# Shaping an antibody interface against a Nocardia winged helix protein

The target is a winged helix DNA-binding protein from Nocardia.

Target sequence: MHTNLTESQAAVLAVLEPGGILSIDQLARDAQLTTLRTRSAISALRSRGLVAAGAGTRSSRYQITPRGRGAAHTRARVAR

Starting antibody Fv, numbered sequentially along each chain: VH: QVQLVESGGGVVQPGGSLRLSCAASGFTLSSYFMHWVRQVPGKGLEWVAIISDTTGIGYYADSVQGRFTISRDNSKKTLFLRMNSLRAEDTAVYYCAKGPGGGRYFDYWGQGTLVTVSS VL: DIQMTQSPSTLSASVGDRVTITCRASQGVYDYLAWYQQKPGKAPKLLIYKASSLQSGVPSRFSGSGSGTEFTLTITSLQPEDFATYYCQQAFQLSTFGQGTKVEIK

Co-folded model of the target and the binder:
Amino acid sequence: MHTNLTESQAAVLAVLEPGGILSIDQLARDAQLTTLRTRSAISALRSRGLVAAGAGTRSSRYQITPRGRGAAHTRARVAR
Amino acid sequence: QVQLVESGGGVVQPGGSLRLSCAASGFTLSSYFMHWVRQVPGKGLEWVAIISDTTGIGYYADSVQGRFTISRDNSKKTLFLRMNSLRAEDTAVYYCAKGPGGGRYFDYWGQGTLVTVSS
Amino acid sequence: DIQMTQSPSTLSASVGDRVTITCRASQGVYDYLAWYQQKPGKAPKLLIYKASSLQSGVPSRFSGSGSGTEFTLTITSLQPEDFATYYCQQAFQLSTFGQGTKVEIK
Repeated sequence: MHTNLTESQAAVLAVLEPGGILSIDQLARDAQLTTLRTRSAISALRSRGLVAAGAGTRSSRYQITPRGRGAAHTRARVAR
Repeated sequence: QVQLVESGGGVVQPGGSLRLSCAASGFTLSSYFMHWVRQVPGKGLEWVAIISDTTGIGYYADSVQGRFTISRDNSKKTLFLRMNSLRAEDTAVYYCAKGPGGGRYFDYWGQGTLVTVSS
Repeated sequence: DIQMTQSPSTLSASVGDRVTITCRASQGVYDYLAWYQQKPGKAPKLLIYKASSLQSGVPSRFSGSGSGTEFTLTITSLQPEDFATYYCQQAFQLSTFGQGTKVEIK
């Protein structure tokens, strides 16, 4: 279940993999998605524990979790 | 044999610009997260920037955000750091560094290049 | 930013001593922590990654432990070549180094 990501979800996760804390607008721009699709991807990634809201900030910024990095690394390692 | 060689350091006035280069060999540059780390002589290490292997997007320490740009040219096997609006506190030895695959630990470092920002 | 605080800042020790250096993160970084050794005029050398994994080619007298916010580097029998400055680095939220711990001969 956790390894089956949509293209939008994988793109958002890849943008977050370095460990940045990013807003929906930054994520949409960097992942080349609409803000609607970005919000949908973030919602799905959060429900799976792959992404979390940024600590001590407004709820509109997001960061990858250790489980999320595992999912991102698995896709990148396979592609290599 | 992994090797990283920095160049482009020198003396520059405050407000000036400089571009550092890191020649990479022994690995595929675009397959690894690449970093810049700096060190004021006699002081501690400060992480500066990362470029993602997957997206090619750069992320920065707060101290340089908006002034520095990390980039790479995969055909020239070269990592870059463009530094604008330089300040005295940017004076440091600048290292490029590589981690093993998606990792953010630095198992290979260059020798460093000195940037001096002085009137 | 996640702040990394090392202690002590300077440590005097003799060959053969057991040396312990600590690193505290201002927020949890899980096991995304590395330790580096640096000698004057040289680039840093990776010793420990993922809090406790020994880098290839690093002597087994070096060990790392901890998770979350508290981490320790231990040298079980200090050798002459171990007099150096040591840095911790968190790699969870981008990256941040500690201020360093200088290990000097007593």

All structures and binding effects described here are computed, and none has been tested by experiment.

## Heavy-chain CDR-H2 and the light-chain loops

The first variant makes the replacements heavy-chain T55R + I57K, and the modelled interaction gets much weaker. In the starting design, these CDR-H2 residues rest against the target, T55 on A14 and V15, and I57 on D30. With arginine and lysine there, the antibody cannot be placed reliably. Long, charged side chains may fit this surface poorly, even with an acidic residue nearby.

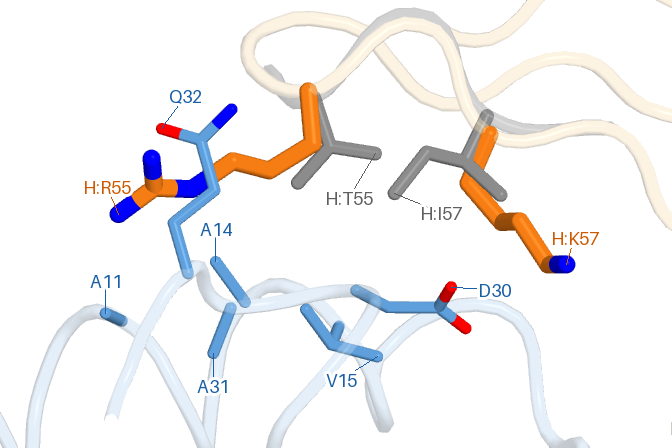
Heavy-chain T55R + I57K near target A14, V15 and D30, with old side chains in gray, new ones in orange and target residues in blue. In every panel, a dashed line is a polar contact in that particular model; some don't hold up in repeat predictions, and the text doesn't count them.

Light-chain Y32H + F92M is strongly disfavored by the calculation. Both original rings lie against target P66, with Y32 also meeting target R69 and F92 meeting target Q63. The variant has no dependable binding geometry, so its contacts are unknown. Proline often pairs well with broad aromatic faces, which a smaller histidine and a flexible methionine may fail to reproduce.

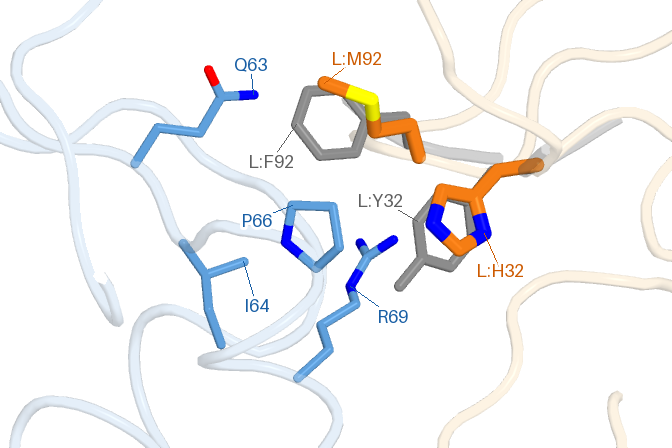
Light-chain Y32H + F92M, overlaid on the earlier design's pose, with target Q63, P66 and R69.

With heavy-chain G101F + light-chain F92I, predicted binding is far weaker. G101, in CDR-H3, has no lasting target contact to lose, whereas F92 supplies the ring against target Q63 and P66. The new complex is too uncertain to interpret. Either added bulk in CDR-H3 or the missing light-chain ring could be responsible.

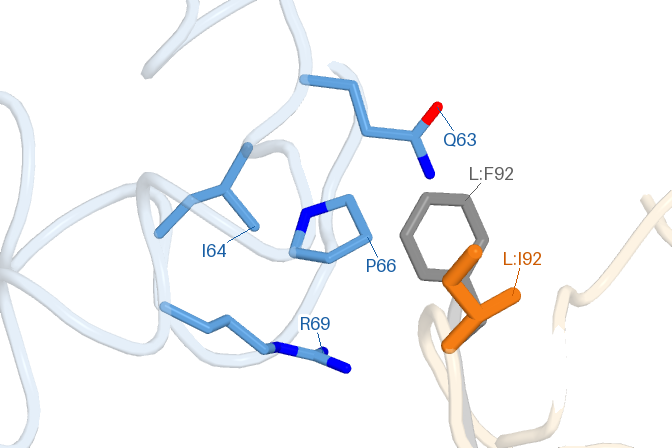
Light-chain F92I, overlaid on the earlier design's pose, beside target Q63, P66 and R69.

Light-chain Q93A + L94F strengthens the modelled interaction. In CDR-L3, alanine gives up glutamine's packing against target I21 and only brushes the surface. F94 covers target P18, G19 and G20 as leucine did, and adds a backbone-to-backbone hydrogen bond with G19. A flat ring plausibly suits this loop, where glycines leave the main chain exposed, although the alanine may contribute too. Elsewhere, heavy-chain T54 gains a hydrogen bond to target R80, while heavy-chain Y59 loses its hold on target V15 and L22. This variant becomes the current lead.

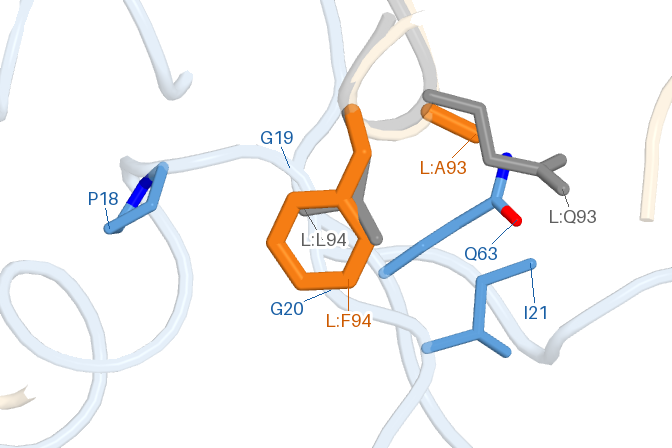
Light-chain Q93A + L94F along target P18, G19, G20 and I21.

## CDR-H3 and the rings around target P18

The calculation heavily disfavors heavy-chain G101P + light-chain Y30R relative to the current lead. G101 only grazes target H73 and R77, while Y30 sits against target P66. No trustworthy arrangement emerges after the change. Proline may restrict the CDR-H3 backbone, and arginine trades an aromatic contact for positive charge near a basic part of the target.

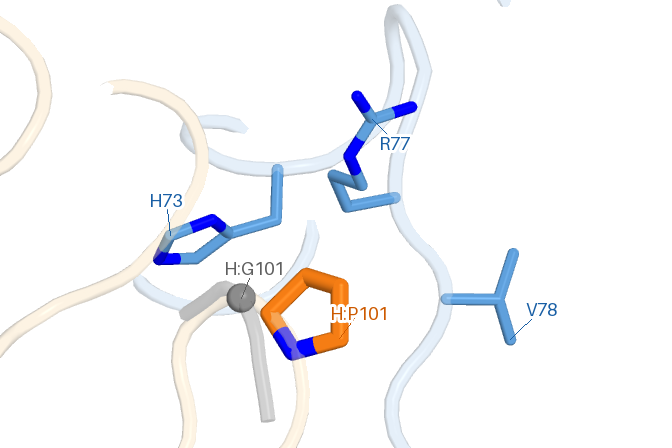
Heavy-chain G101P with target H73, R77 and V78.

Heavy-chain F33I + Y59F makes the computed interaction much weaker. In the current lead, F33 of CDR-H1 contacts target E17 and P18, and Y59 of CDR-H2 touches P18 while hydrogen bonding to target D30. The variant's position on the target is unresolved. Chemically, it lacks both the ring at position 33 and the hydroxyl at 59, and either loss could matter.

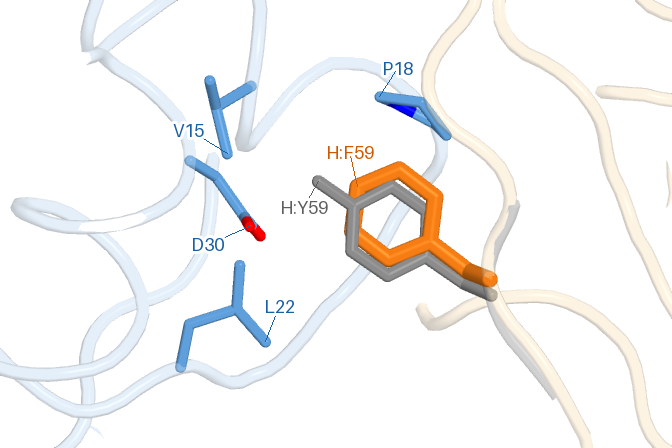
Heavy-chain Y59F among target V15, P18, L22 and D30.

At the same positions, heavy-chain F33H + Y59M is disfavored by the calculation. Histidine hydrogen bonds to target E17 but no longer leans on P18, and methionine makes only glancing contacts, without the bond to target D30. Heavy-chain R104 exchanges a hydrogen bond to the backbone of target E17 for a salt bridge with that residue, and heavy-chain T54 releases target R80. The new polar contacts apparently cannot make up for the lost ones and the missing aromatic packing.

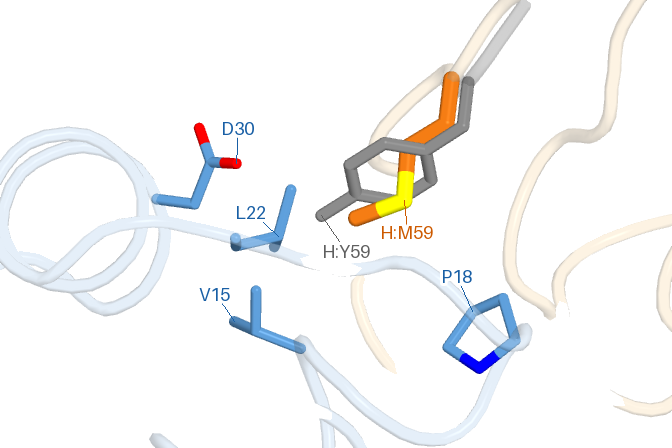
Heavy-chain Y59M with target V15, P18, L22 and D30.

Heavy-chain G101E + light-chain A91S is favored by the calculation. Like the glycine before it, E101 touches target H73 and R77 only lightly, though it now also reaches target R80. S91 keeps alanine's backbone hydrogen bond to target R69. Meanwhile, target R80 swaps its hydrogen bond with heavy-chain T54 for a salt bridge with heavy-chain D53. Extra negative charge near these arginines is a reasonable explanation, but the serine's share is unknown. Both replacements join the current lead.

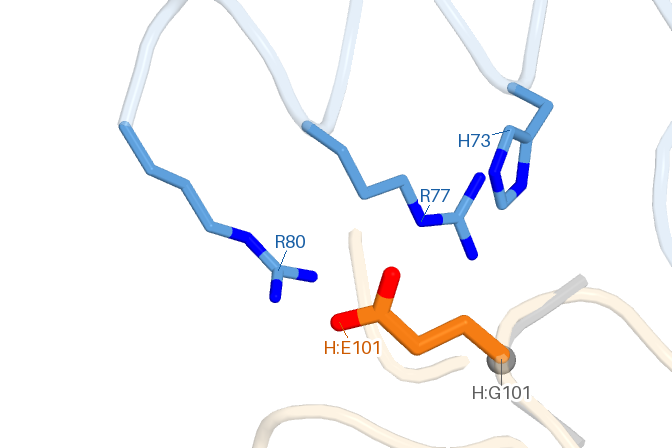
Heavy-chain G101E beside target H73, R77 and R80.

The modelled interaction weakens sharply with heavy-chain D53F + light-chain F94N. D53 forms salt bridges with target R77 and R80, whereas phenylalanine there finds no stable partner. N94 retains the backbone hydrogen bond with target G19 but loses the ring's packing across P18 to G20. The variant thus surrenders charge pairing and surface coverage together, and the surviving backbone bond seems unable to compensate.

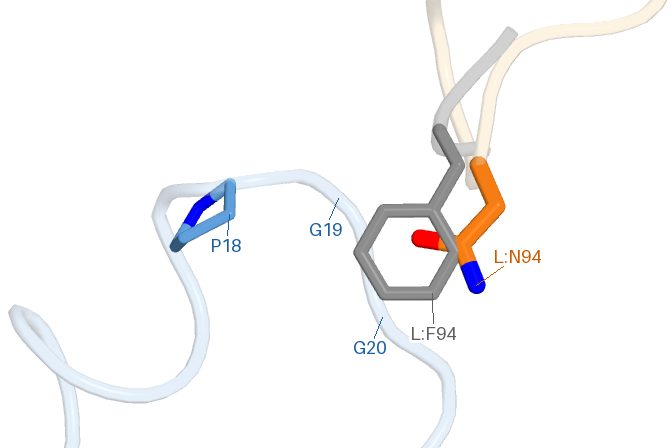
Light-chain F94N next to target P18, G19 and G20.

Heavy-chain S31D + R104L gives a stronger predicted interaction. In CDR-H1, S31 scarcely reaches target R80, but aspartate settles against it, forming a salt bridge and a hydrogen bond from its own backbone. In CDR-H3, R104 presses against target R69, bringing like charges together. Leucine keeps that packing without the repulsion, at the price of contact with target P18 and a hydrogen bond to the backbone of target E17. Light-chain S91 also loses its bond to R69. Better charge matching at either site may outweigh these losses, and the pair is carried forward in the current lead.

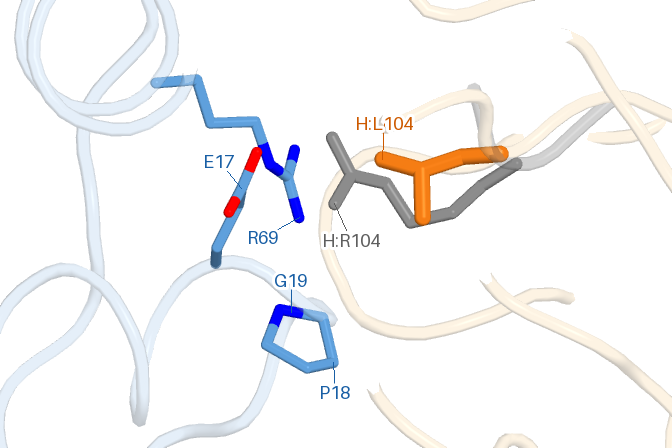
Heavy-chain R104L with target E17, P18 and R69.

For heavy-chain Y59E + light-chain F94Y, computed binding is much weaker. The current lead uses Y59 against target P18 and D30, and F94 against target P18 to G20, but the variant yields no credible placement. Glutamate removes a ring and could repel D30, while tyrosine's extra hydroxyl may be hard to accommodate against the loop.

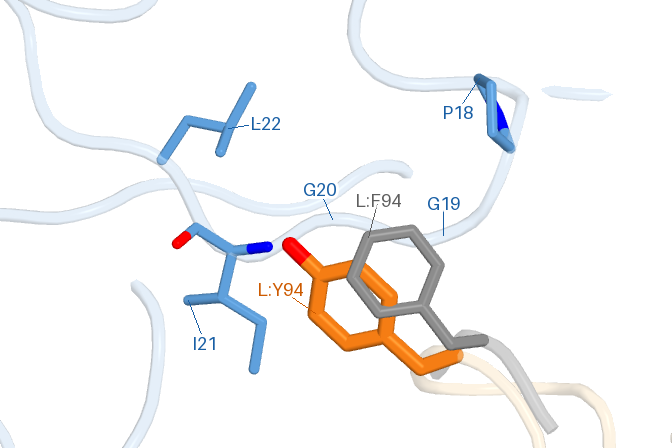
Light-chain F94Y, overlaid on the earlier design's pose, along target P18 to L22.

## Around target R77, R80 and R69

Heavy-chain D53S + G103S leaves the modelled interaction essentially unchanged, and the current lead is retained. S53 loses the salt bridges to target R77 and R80, and position 103 has no persistent target contact before or after. Heavy-chain T54 gains contact with target A14 and light-chain S91 regains its bond to target R69, while heavy-chain F33 slips off target P18. The D53 salt bridges seem dispensable here, perhaps because heavy-chain D31 and E101 still offer negative charge nearby.

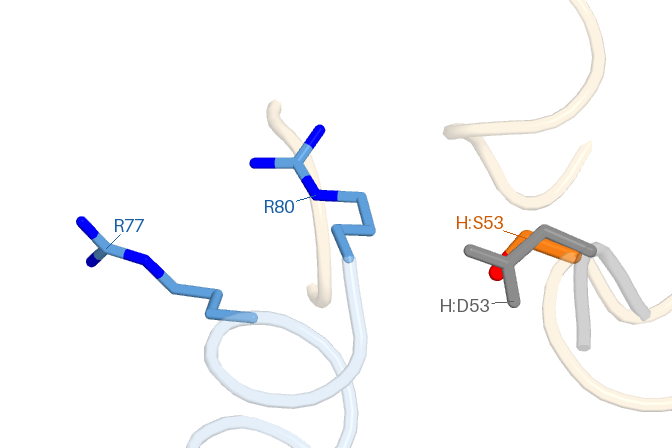
Heavy-chain D53S with target R77 and R80.

Predicted binding gets weaker with heavy-chain Y32Q + light-chain Y32E. The heavy-chain position makes no consistent target contact with either side chain. The light-chain tyrosine lies against target P66 and R69, whereas glutamate merely skims R69, although light-chain S91 recovers its bond there. The contacts point to the lost light-chain ring as the likelier cause, suggesting that an opposite charge need not be an arginine's best partner.

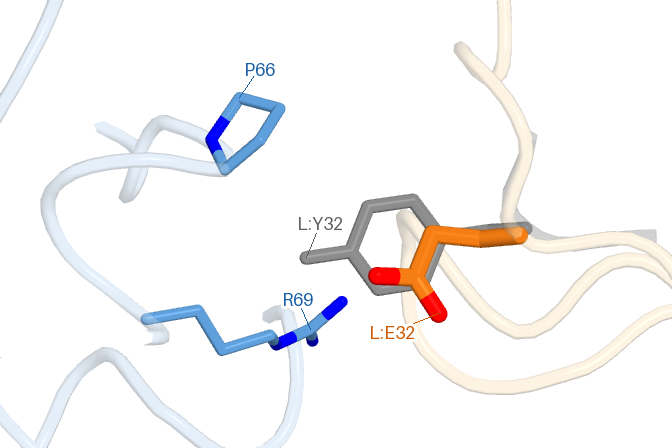
Light-chain Y32E beside target P66 and R69.

The calculation disfavors heavy-chain F33Y + T54R. Y33 preserves the packing against target E17 and P18 and adds a hydrogen bond to E17, and light-chain S91 again bonds to target R69. However, where T54 only brushes target A14, A76 and R77, arginine puts a positive charge close to R77. That repulsion may outweigh the added bonds, so the value of Y33 alone remains open.

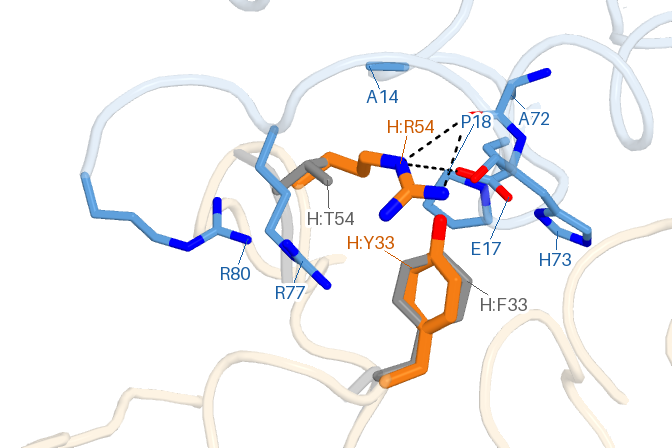
Heavy-chain F33Y + T54R with target A14, E17, P18, R77 and R80.

Heavy-chain I50L + D53N weakens the computed interaction. Leucine meets target P18 as isoleucine does, but neutral N53 loses the salt bridges and hardly reaches target R80. Among other shifts, heavy-chain Y59 moves its hydrogen bond from target D30 to the backbone of V15, and light-chain F94 loses its packing and hydrogen bond at target G19. Since the variant containing D53S tolerates the loss of charge, these wider rearrangements may better explain the result.

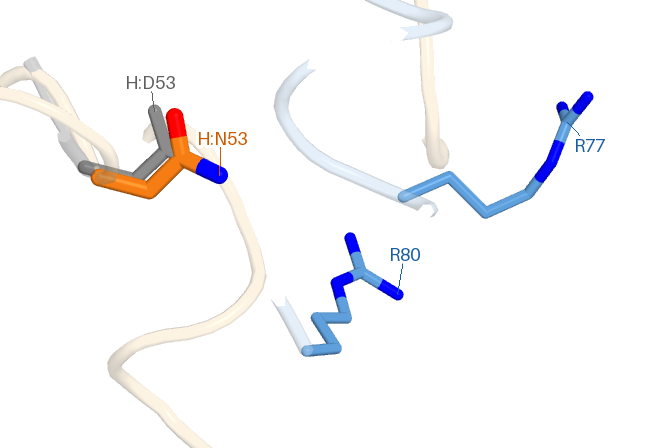
Heavy-chain D53N near target R77 and R80.

## The surfaces at target P66 and E17

With heavy-chain S52N + light-chain F92T, the modelled interaction becomes far weaker. N52 turns serine's faint contacts into a hydrogen bond to the backbone of target A14 and packing against P18. T92 keeps the backbone bond to target R69 but no longer covers Q63 and P66, and light-chain F94 loses its bond with target G19. The light-chain losses appear to dominate, even though the heavy chain gains contacts.

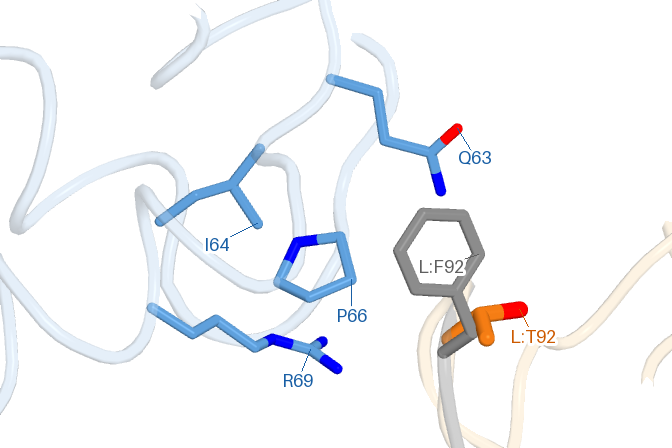
Light-chain F92T with target Q63, I64, P66 and R69.

Heavy-chain F33R + L104K is strongly disfavored in the calculation. R33 forms a salt bridge with target E17 but gives up the ring's packing against E17 and P18. K104 hydrogen bonds to the backbone of target P18, yet puts a like charge beside target R69, where leucine made a neutral contact. Heavy-chain D53 also loses its salt bridge to target R77. Lost packing and renewed repulsion probably cost more than the new bonds return.

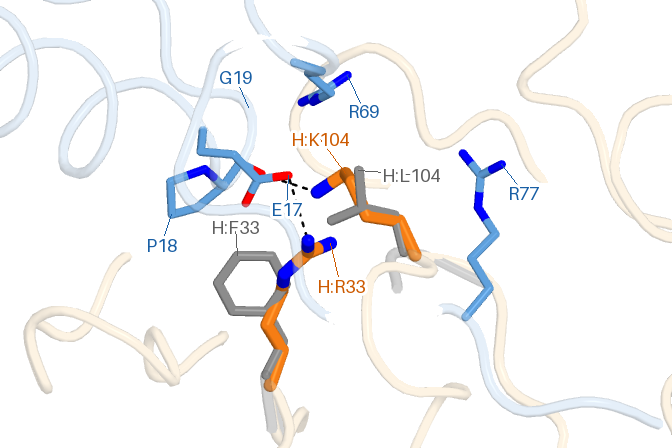
Heavy-chain F33R + L104K with target E17, P18, R69 and R77.

Light-chain Y32Q + F92Q produces a weaker predicted interaction. Q32 still touches target P66 and replaces packing against R69 with a hydrogen bond. Q92 keeps the backbone bond to target R69 and adds a bond to the backbone of I64, but loses phenylalanine's contact with Q63 and P66. The new bonds may bring little net benefit, since glutamine must give up bonds to water to make them.

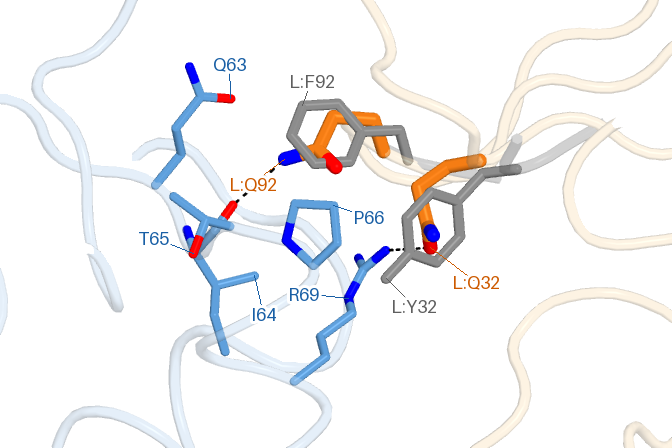
Light-chain Y32Q + F92Q among target Q63, I64, P66 and R69.

## The whole interface

The best design overall combines heavy-chain S31D + G101E + R104L with light-chain A91S + Q93A + L94F. Its modelled interaction is much stronger than that of the starting antibody, and its interface is predicted with confidence.

Final sequences: VH: QVQLVESGGGVVQPGGSLRLSCAASGFTLSDYFMHWVRQVPGKGLEWVAIISDTTGIGYYADSVQGRFTISRDNSKKTLFLRMNSLRAEDTAVYYCAKGPEGGLYFDYWGQGTLVTVSS VL: DIQMTQSPSTLSASVGDRVTITCRASQGVYDYLAWYQQKPGKAPKLLIYKASSLQSGVPSRFSGSGSGTEFTLTITSLQPEDFATYYCQQSFAFSTFGQGTKVEIK

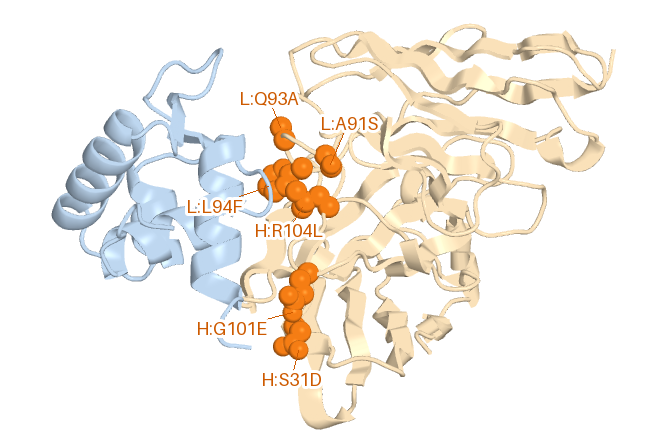
The final complex, with the target in pale blue, the antibody in pale orange and side chains that differ from the start as orange spheres.

The predictions favor aromatic and nonpolar cover for the target's prolines. Heavy-chain F33, I50 and Y59 gather around target P18, with the tyrosine also hydrogen bonding to target D30. Light-chain F94 extends that cover over target G19 and G20, while light-chain Y30, Y32 and F92 surround target P66. Uncharged heavy-chain T55 and I57 suit the helical surface at target A14, V15 and D30.

The target's arginines call for different partners. At R77 and R80, the calculation favors an acidic neighborhood: in the final model, heavy-chain D31, D53 and E101 all form salt bridges with R80, and D53 also pairs with R77, although a variant with serine at 53 does about as well. At target R69, it favors neutral packing from heavy-chain L104 and light-chain Y32, with a hydrogen bond from the backbone of light-chain F92.

Because the replacements come in pairs, the preference at any single position is an inference. Taken together, the predictions argue against adding positive charge near target R69 or R77, placing long basic side chains at heavy-chain 55 and 57, and trading the rings around target P18 and P66 for smaller or more polar side chains, even when the trade offers a new hydrogen bond or salt bridge.